The target is a heme NO-binding domain-containing protein from Arcobacteraceae.

Target sequence: MRGVIFTEMIEFVEEALGYEVADKMIEKAHLDNGGAFSQGGNYPFDQMVKMLTALSEITGKPPHELLFIFGEHLFSILVKLYGKDIKNAGSALDFIDSVEEYVHVEVKKLYPDADLPKFTTEEKDENHLVLVYESNKKLESFAKGLITACGKFFNEPLNVNDEIINETPHQVRFTITRV

Starting minibinder sequence: SRERRREEDRERFKREVVEELVERYDQLIRELEESGDDDEEERRDLERKRDRVKNDPAYYFRYVFALLFLD

Folding the sequences together gives this model.
Amino acid sequence: MRGVIFTEMIEFVEEALGYEVADKMIEKAHLDNGGAFSQGGNYPFDQMVKMLTALSEITGKPPHELLFIFGEHLFSILVKLYGKDIKNAGSALDFIDSVEEYVHVEVKKLYPDADLPKFTTEEKDENHLVLVYESNKKLESFAKGLITACGKFFNEPLNVNDEIINETPHQVRFTITRV
Amino acid sequence: SRERRREEDRERFKREVVEELVERYDQLIRELEESGDDDEEERRDLERKRDRVKNDPAYYFRYVFALLFLD
Repeated sequence: MRGVIFTEMIEFVEEALGYEVADKMIEKAHLDNGGAFSQGGNYPFDQMVKMLTALSEITGKPPHELLFIFGEHLFSILVKLYGKDIKNAGSALDFIDSVEEYVHVEVKKLYPDADLPKFTTEEKDENHLVLVYESNKKLESFAKGLITACGKFFNEPLNVNDEIINETPHQVRFTITRV
Repeated sequence: SRERRREEDRERFKREVVEELVERYDQLIRELEESGDDDEEERRDLERKRDRVKNDPAYYFRYVFALLFLD
């Protein structure tokens, strides 16, 4: 997992909950690097689990709720970076579908050994997108946050339902509907 | 200011993504040439994509989402 995800999470906690809460999260998480992430570095996914567990204990919120909130926040950062490019997709569903296509074909060529999330489109029309998410990292709540924020950015509110359809490998079906 | 530093970090991140992607394409091109299975059409396709990443920010943006979750 890229270090920028960890640094953005820490900064989000600092802004939303204050420096004291962020310091307690880092102290309680017992991270291998003590919270000293490099944005370009790669770190084990279990360090994210440790941070989420610590924050969950401090806030009393379940980890899936925190992942959803952070997914929404990360999308706002992507808008600051690439808002014009995101809008060029024309609609929220078209944008979400376009990410899946590039990840499967192009990114896998460049990073053949990477453990990338897989998305498979089962259905698409003007108002519906059905995707199967496959990843052992189990980040469906984070993806749901990103998708929800994407709908808001396009001014196209989305209903996002998720269901676990397989355990090994971990697979989640997203049913995304334009409201 | 904190907002200026964040903006500088974002601009550096964008540059580093482009540089990383260009290096990955260059590696694939070298591996193709070294294997002796040099398919001219495949090499030209890789070169075209590498050059597009350098010159078209909208092209590489879709890779950023996946790059965040690499191992």

All structures here were modeled, and every effect on binding is a prediction rather than a measurement.

## Trial 1: R24L

The R24L variant, set against the running best (the starting design), was predicted to be an equivalent binder. In the binder's first helix, Arg24 lay against target Leu110 and Tyr111, and leucine kept both contacts. This suggested that the positive charge mattered little. The mutation was not kept.

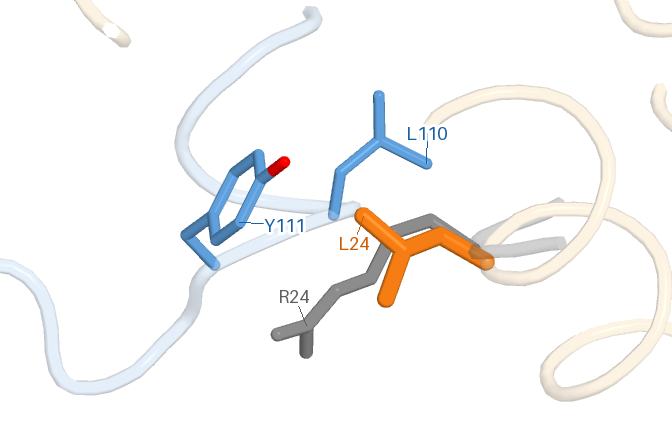
R24L beside target Leu110 and Tyr111, with the old side chain in gray, the new one in orange and target residues in blue. Dashes in these pictures mark polar contacts in a single prediction; only those that persist from model to model count as bonds in the text.

## Trial 2: L68F+L70V

L68F+L70V vs. the running best: equivalent in predicted binding. In binder helix 3, Leu68 had touched target Ile5 and made a backbone hydrogen bond to target Arg2. Phenylalanine lost that bond but also reached target Val4, Leu74 and Leu78. In the binder's tail, Val70 kept the backbone bond to target Met1 while trading target Tyr111 and Leu116 for Ala114. Gains and losses may have canceled, and neither mutation was retained.

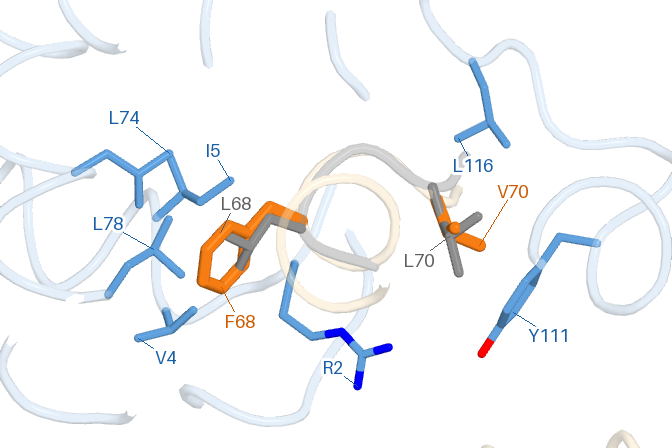
L68F+L70V with target Arg2, Val4, Ile5, Leu74, Leu78, Tyr111 and Leu116.

## Trial 3: R2K+F69L

When R2K+F69L was introduced into the running best, predicted binding was essentially unchanged. Lys2, in binder helix 1, preserved arginine's salt bridge to target Glu14 and hydrogen bond to Tyr19. At the end of helix 3, binder Phe69 had contacted target Met1, Ile5, Lys137, Leu139 and Phe142, whereas the smaller leucine met Pro117 and Phe142. The ring appeared dispensable in this pairing, but the starting design stayed in place.

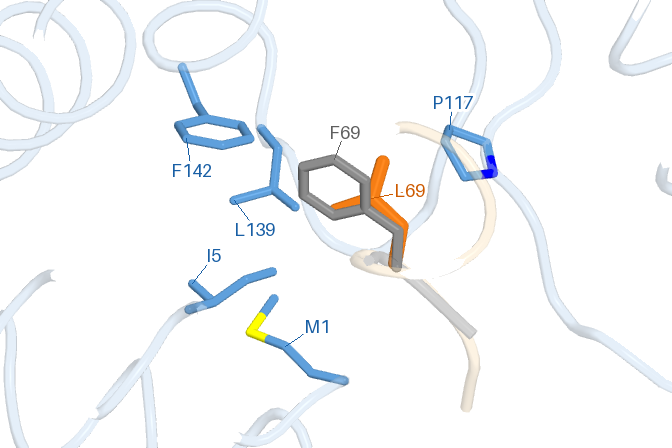
F69L with target Met1, Ile5, Pro117, Leu139 and Phe142.

## Trial 4: A66Y

The A66Y variant was predicted to be a stronger binder than the running best. Ala66, in binder helix 3, had reached only target Val107. Tyrosine extended to target Val99, Val103, His104, Leu116 and Pro117 as well, and hydrogen-bonded to the Val99 backbone. It probably filled space that alanine left empty while satisfying a polar group there. Binder Arg62 and Tyr63 lost contact with target Tyr102. A66Y was carried forward.

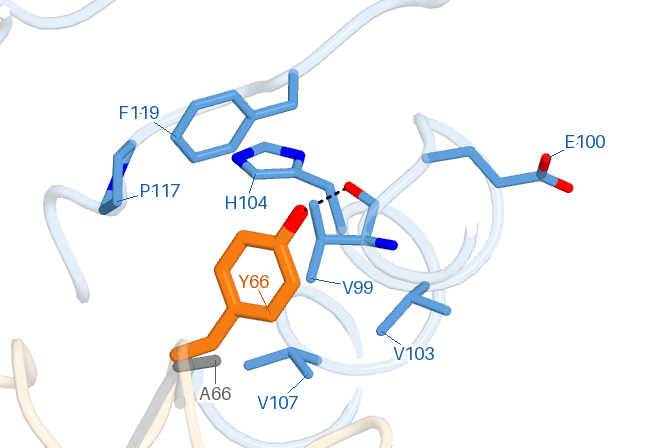
A66Y among target Val99, Glu100, Val103, His104, Val107, Pro117 and Phe119.

## Trial 5: Y66L

Y66L vs. the running best: weaker in predicted binding. Binder Leu66 touched target Leu78 and Leu146, giving up tyrosine's site around target His104 and Pro117 and its hydrogen bond. A shorter, branched side chain without a polar tip seemed a poorer fit for that site. The binder kept Tyr66.

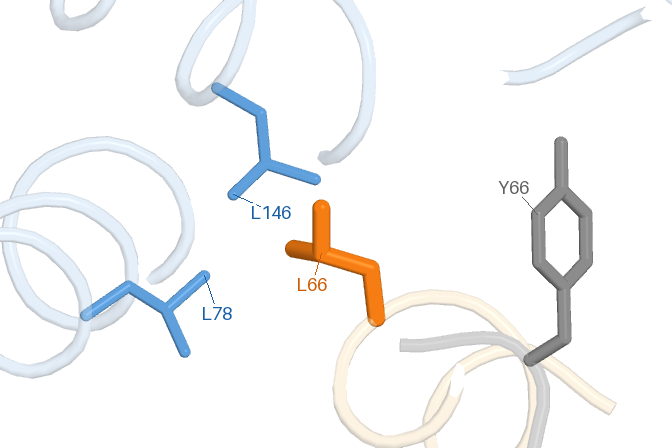
Y66L with target Leu78 and Leu146, the old binder overlaid on the new pose.

## Trial 6: R24S

With R24S in the running best, modeled binding stayed about the same. Binder Arg24 had rested on target Leu110 and Tyr111 and hydrogen-bonded to the Leu110 backbone. Serine still touched Leu110 and bonded to Tyr111 instead. Together with the leucine result, this pointed to a tolerant position. R24S was set aside.

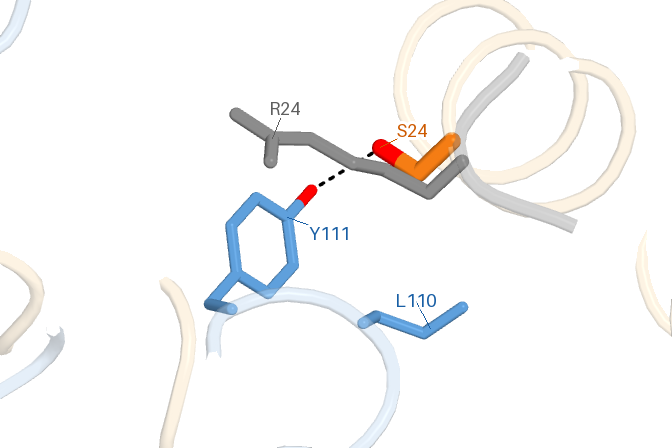
R24S next to target Leu110 and Tyr111.

## Trial 7: F13R

The F13R variant, set against the running best, was predicted to be a far weaker binder. Phe13, in binder helix 1, had covered target Val4. The arginine could not be placed reliably, so its contacts were uncertain. Putting a charge against a nonpolar spot was one plausible cause of the loss. Phenylalanine stayed.

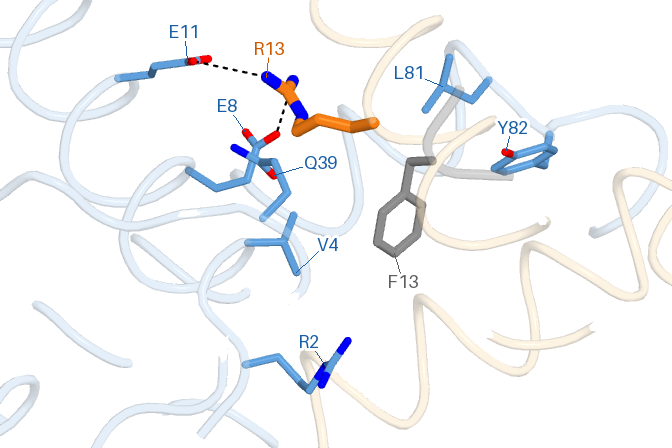
F13R with target Arg2, Val4, Glu8, Glu11, Gln39, Leu81 and Tyr82.

## Trial 8: V17I

V17I vs. the running best: stronger, by prediction. Val17, in binder helix 1, had only grazed target Tyr82, and isoleucine made no consistent contact with the target. Binder Arg2 also lost its bonds to target Glu14 and Tyr19. The contacts did not explain the gain, although the extra carbon might have improved packing within the binder. V17I joined A66Y in the running best.

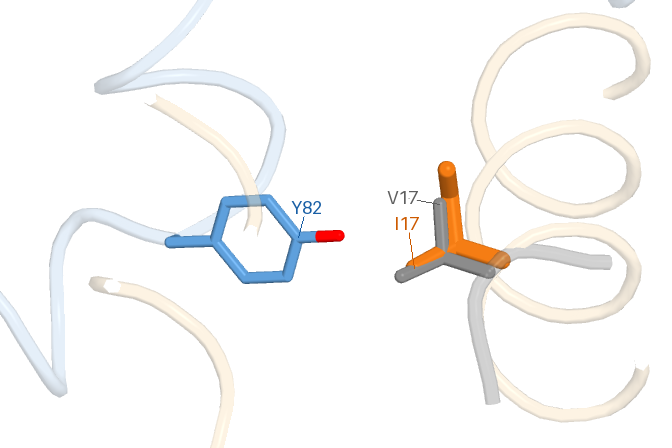
V17I near target Tyr82.

## Trial 9: L68E

When L68E was introduced into the running best, predicted binding was greatly weakened. Binder Glu68 kept leucine's backbone bond to target Arg2 and its contacts with Arg2 and Ile5. The likely cost was burying a carboxylate near target Val4, Ile5, Leu74 and Leu78, a nonpolar patch that had accommodated phenylalanine in trial 2. The mutation was dropped.

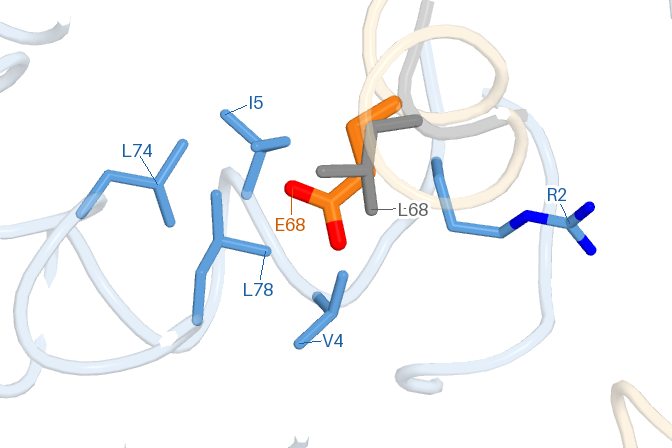
L68E with target Arg2, Val4, Ile5, Leu74 and Leu78.

## Trial 10: R62K

The R62K variant was computed to bind about as well as the running best. In binder helix 3, Arg62 had leaned on target Val103, and lysine did the same while also touching Ser98. One long, positive side chain apparently stood in for the other. The running best kept arginine.

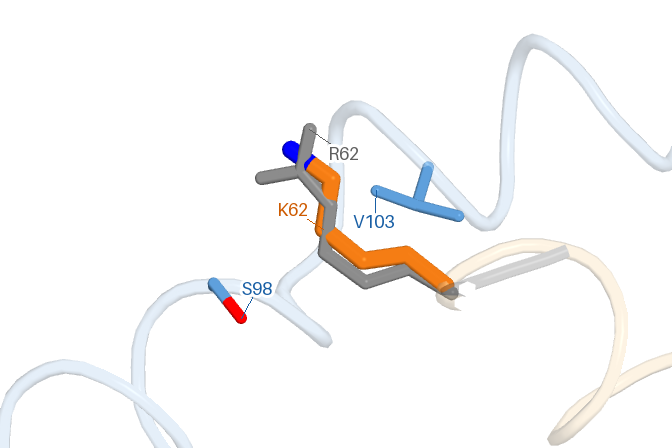
R62K beside target Ser98 and Val103.

## Trial 11: K49L

K49L vs. the running best: predicted to be weaker. Lys49, in binder helix 2, had formed a salt bridge with target Glu106, which leucine scarcely reached. Losing that pairing probably outweighed any relief from removing a positive charge near target Lys109. K49L was not adopted.

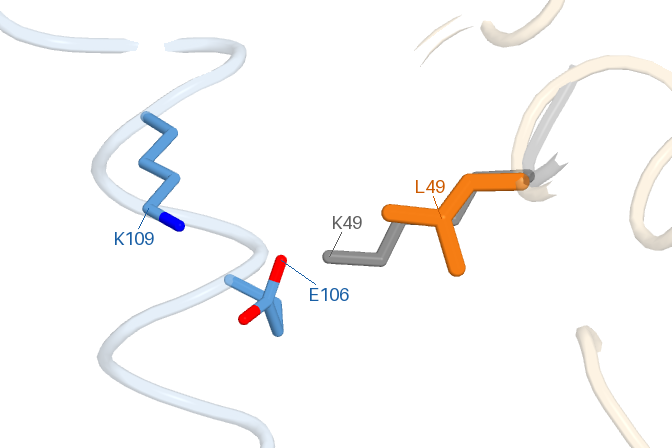
K49L with target Glu106 and Lys109.

## Trial 12: Y66K

Introducing Y66K into the running best left predicted binding essentially unchanged. Binder Lys66 lost tyrosine's contacts with target Val99, Val103 and Leu116, but stayed against His104 and Val107 and hydrogen-bonded to His104 and the Pro117 backbone. Given the poorer showing of alanine and leucine, the site seemed to reward length and a polar tip, with or without a ring. Tyrosine remained.

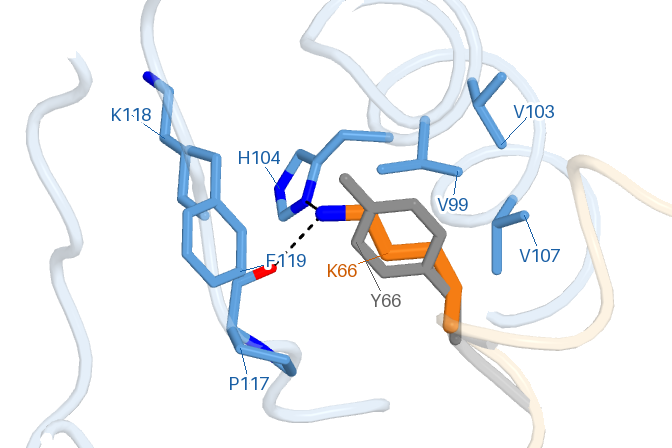
Y66K among target Val99, Val103, His104, Val107, Pro117, Lys118 and Phe119.

## Trial 13: Y63F+L70A

The Y63F+L70A variant, set against the running best, was predicted to be a stronger binder. Phe63, in binder helix 3, kept tyrosine's contacts with target Val103, Glu106, Val107 and Leu110. Binder Ala70 held the backbone bond to target Met1 but let go of Tyr111, which binder Leu21 now touched. Binder Phe65 exchanged target Phe119 for Leu78 and Phe95.

Removing a hydroxyl may have suited the largely nonpolar surface, or a smaller tail residue may have let its neighbors settle. Neither mutation was tried alone, so the credit could not be assigned. Both were carried forward.

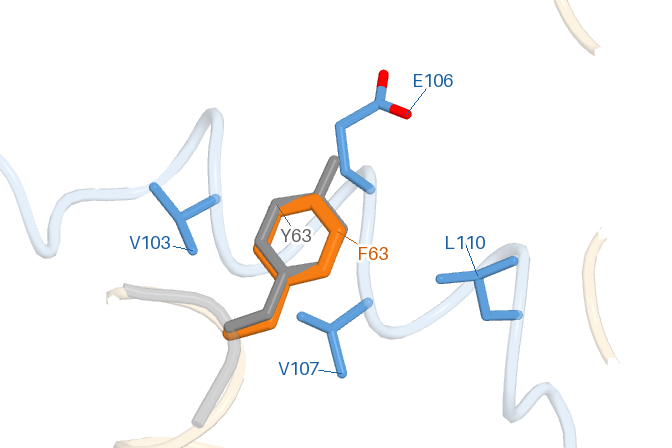
Y63F against target Val103, Glu106, Val107 and Leu110.

## Trial 14: R5M

R5M vs. the running best: weaker in modeled binding. Neither residue at this early position in binder helix 1 made lasting contact with the target. Elsewhere, binder Tyr66 lost target Leu116 and binder Phe13 gained target Gly40, but these shifts offered no clear explanation. The binder retained Arg5.

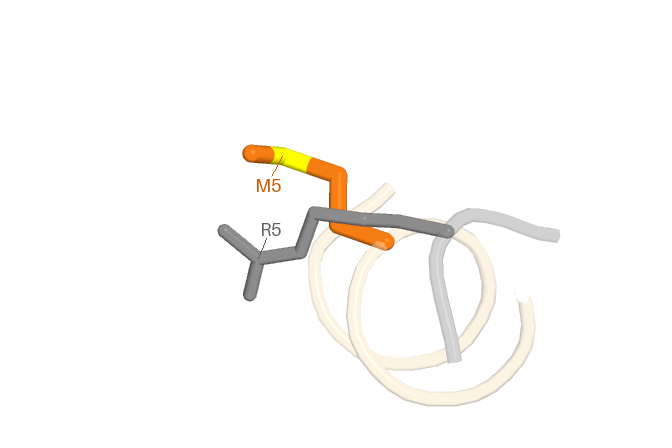
R5M, with no target residue close enough to be drawn.

## Trial 15: K14A+K49M

When K14A+K49M was introduced into the running best, predicted binding was weakened. In binder helix 1, Lys14 had lain along target Leu81 and Tyr82 and hydrogen-bonded to the Leu81 backbone, whereas alanine touched only Tyr82. Binder Met49 contacted target Glu106 but could not form the salt bridge. That loss echoed K49L, though either mutation could have contributed. Both were discarded.

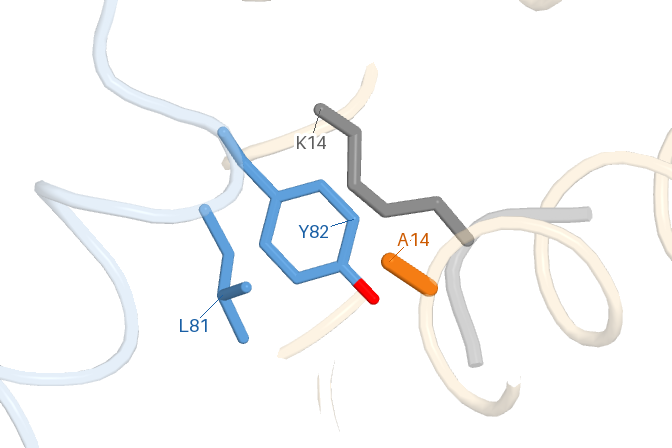
K14A beside target Leu81 and Tyr82.

## Trial 16: P57N

The P57N variant was predicted to bind more weakly than the running best. Pro57, early in binder helix 3, had brushed target Asp85, and asparagine made similarly faint contact with target Tyr82. Binder Phe13 lost target Leu81, and binder Phe65 lost target Leu78. Proline's rigidity may have helped position the helix, since its own contacts explained little. Proline was kept.

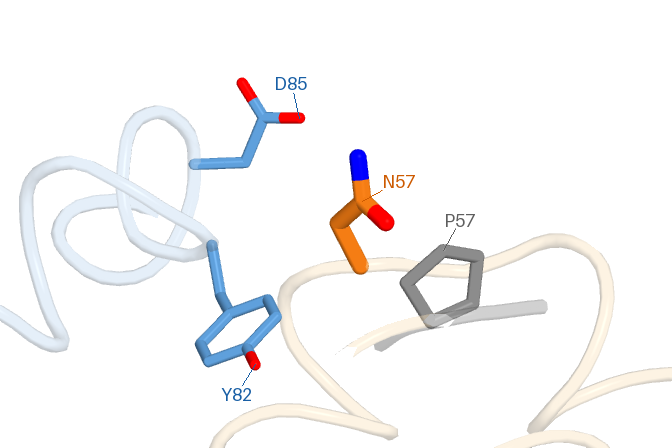
P57N near target Tyr82 and Asp85.

## Trial 17: L21I+R62K

L21I+R62K vs. the running best: weaker, as computed. Leu21, in binder helix 1, had sat against target Tyr111, while isoleucine only skimmed Leu110 and Tyr111. Binder Lys62 kept arginine's hydrogen bond to target Ser98 and contact with Val103, and added Val99. Because R62K had been neutral in an earlier background, L21I was the likelier cause, though it was never tested alone. Neither was kept.

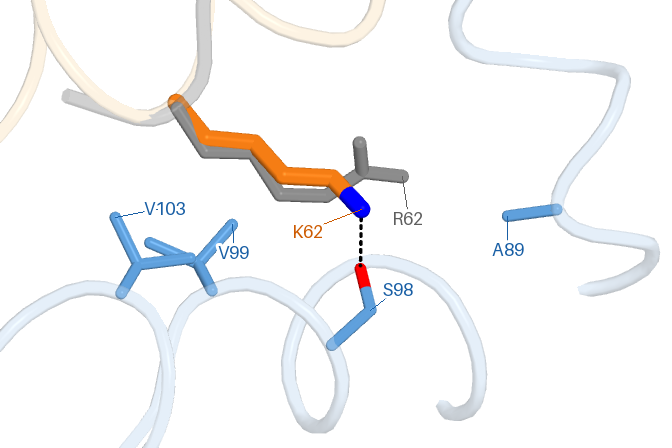
R62K with target Ala89, Ser98, Val99 and Val103.

## Trial 18: E11R

Adding E11R to the running best weakened predicted binding. Position 11 of binder helix 1 had no stable target contact with either side chain. Binder Arg6 and Arg10 gained salt bridges to target Glu14 and Glu8, respectively, while binder Phe13 lost target Leu81 and binder Ala58 lost its backbone bond to target Asp85. The charge reversal may have shifted the helix, but the cause remained unclear. E11R was left out.

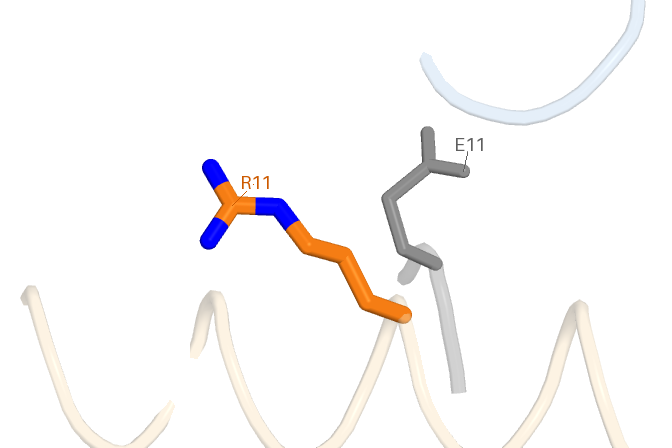
E11R, with no target residue near enough to show.

## The final design and what the target favors

The best design overall was A66Y+V17I+Y63F+L70A, from trial 13. It was predicted to bind far better than the start, and its interface was modeled with confidence.

Final sequence: SRERRREEDRERFKREIVEELVERYDQLIRELEESGDDDEEERRDLERKRDRVKNDPAYYFRFVFYLLFAD

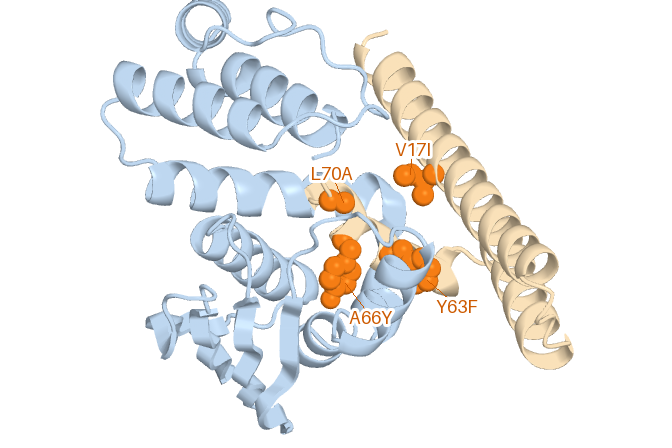
The whole final complex, with the target in pale blue, the binder in pale orange and side chains that differ from the start as orange spheres.

The predictions favored a largely nonpolar third helix as the core of the interface. Binder Phe61 and Phe65 lay around target Phe95, binder Phe63 on target Val103 to Leu110, and binder Leu68 and Phe69 around target Ile5. Binder position 66 did best with a long, polar-tipped side chain reaching target His104 and Pro117, either tyrosine or lysine. Binder position 70 could be small, as its backbone bond to target Met1 survived each substitution.

Around that core, the predictions favored keeping the binder's aromatic Phe13 on target Val4 and its positive Lys49 opposite target Glu106. Support for binder Lys14 and Leu21 was less certain, coming only from paired mutations. Isoleucine was preferred to valine at binder position 17, while position 24 tolerated leucine or serine and position 62 accepted lysine.

The changes most to avoid were charges in place of the binder's nonpolar residues at 13 and 68, which gave the largest predicted losses. Alanine or leucine at 66 and an uncharged residue at 49 were also disfavored. So were the replacements tried at binder Arg5, Glu11 and Pro57, even though those residues had little or no contact with the target.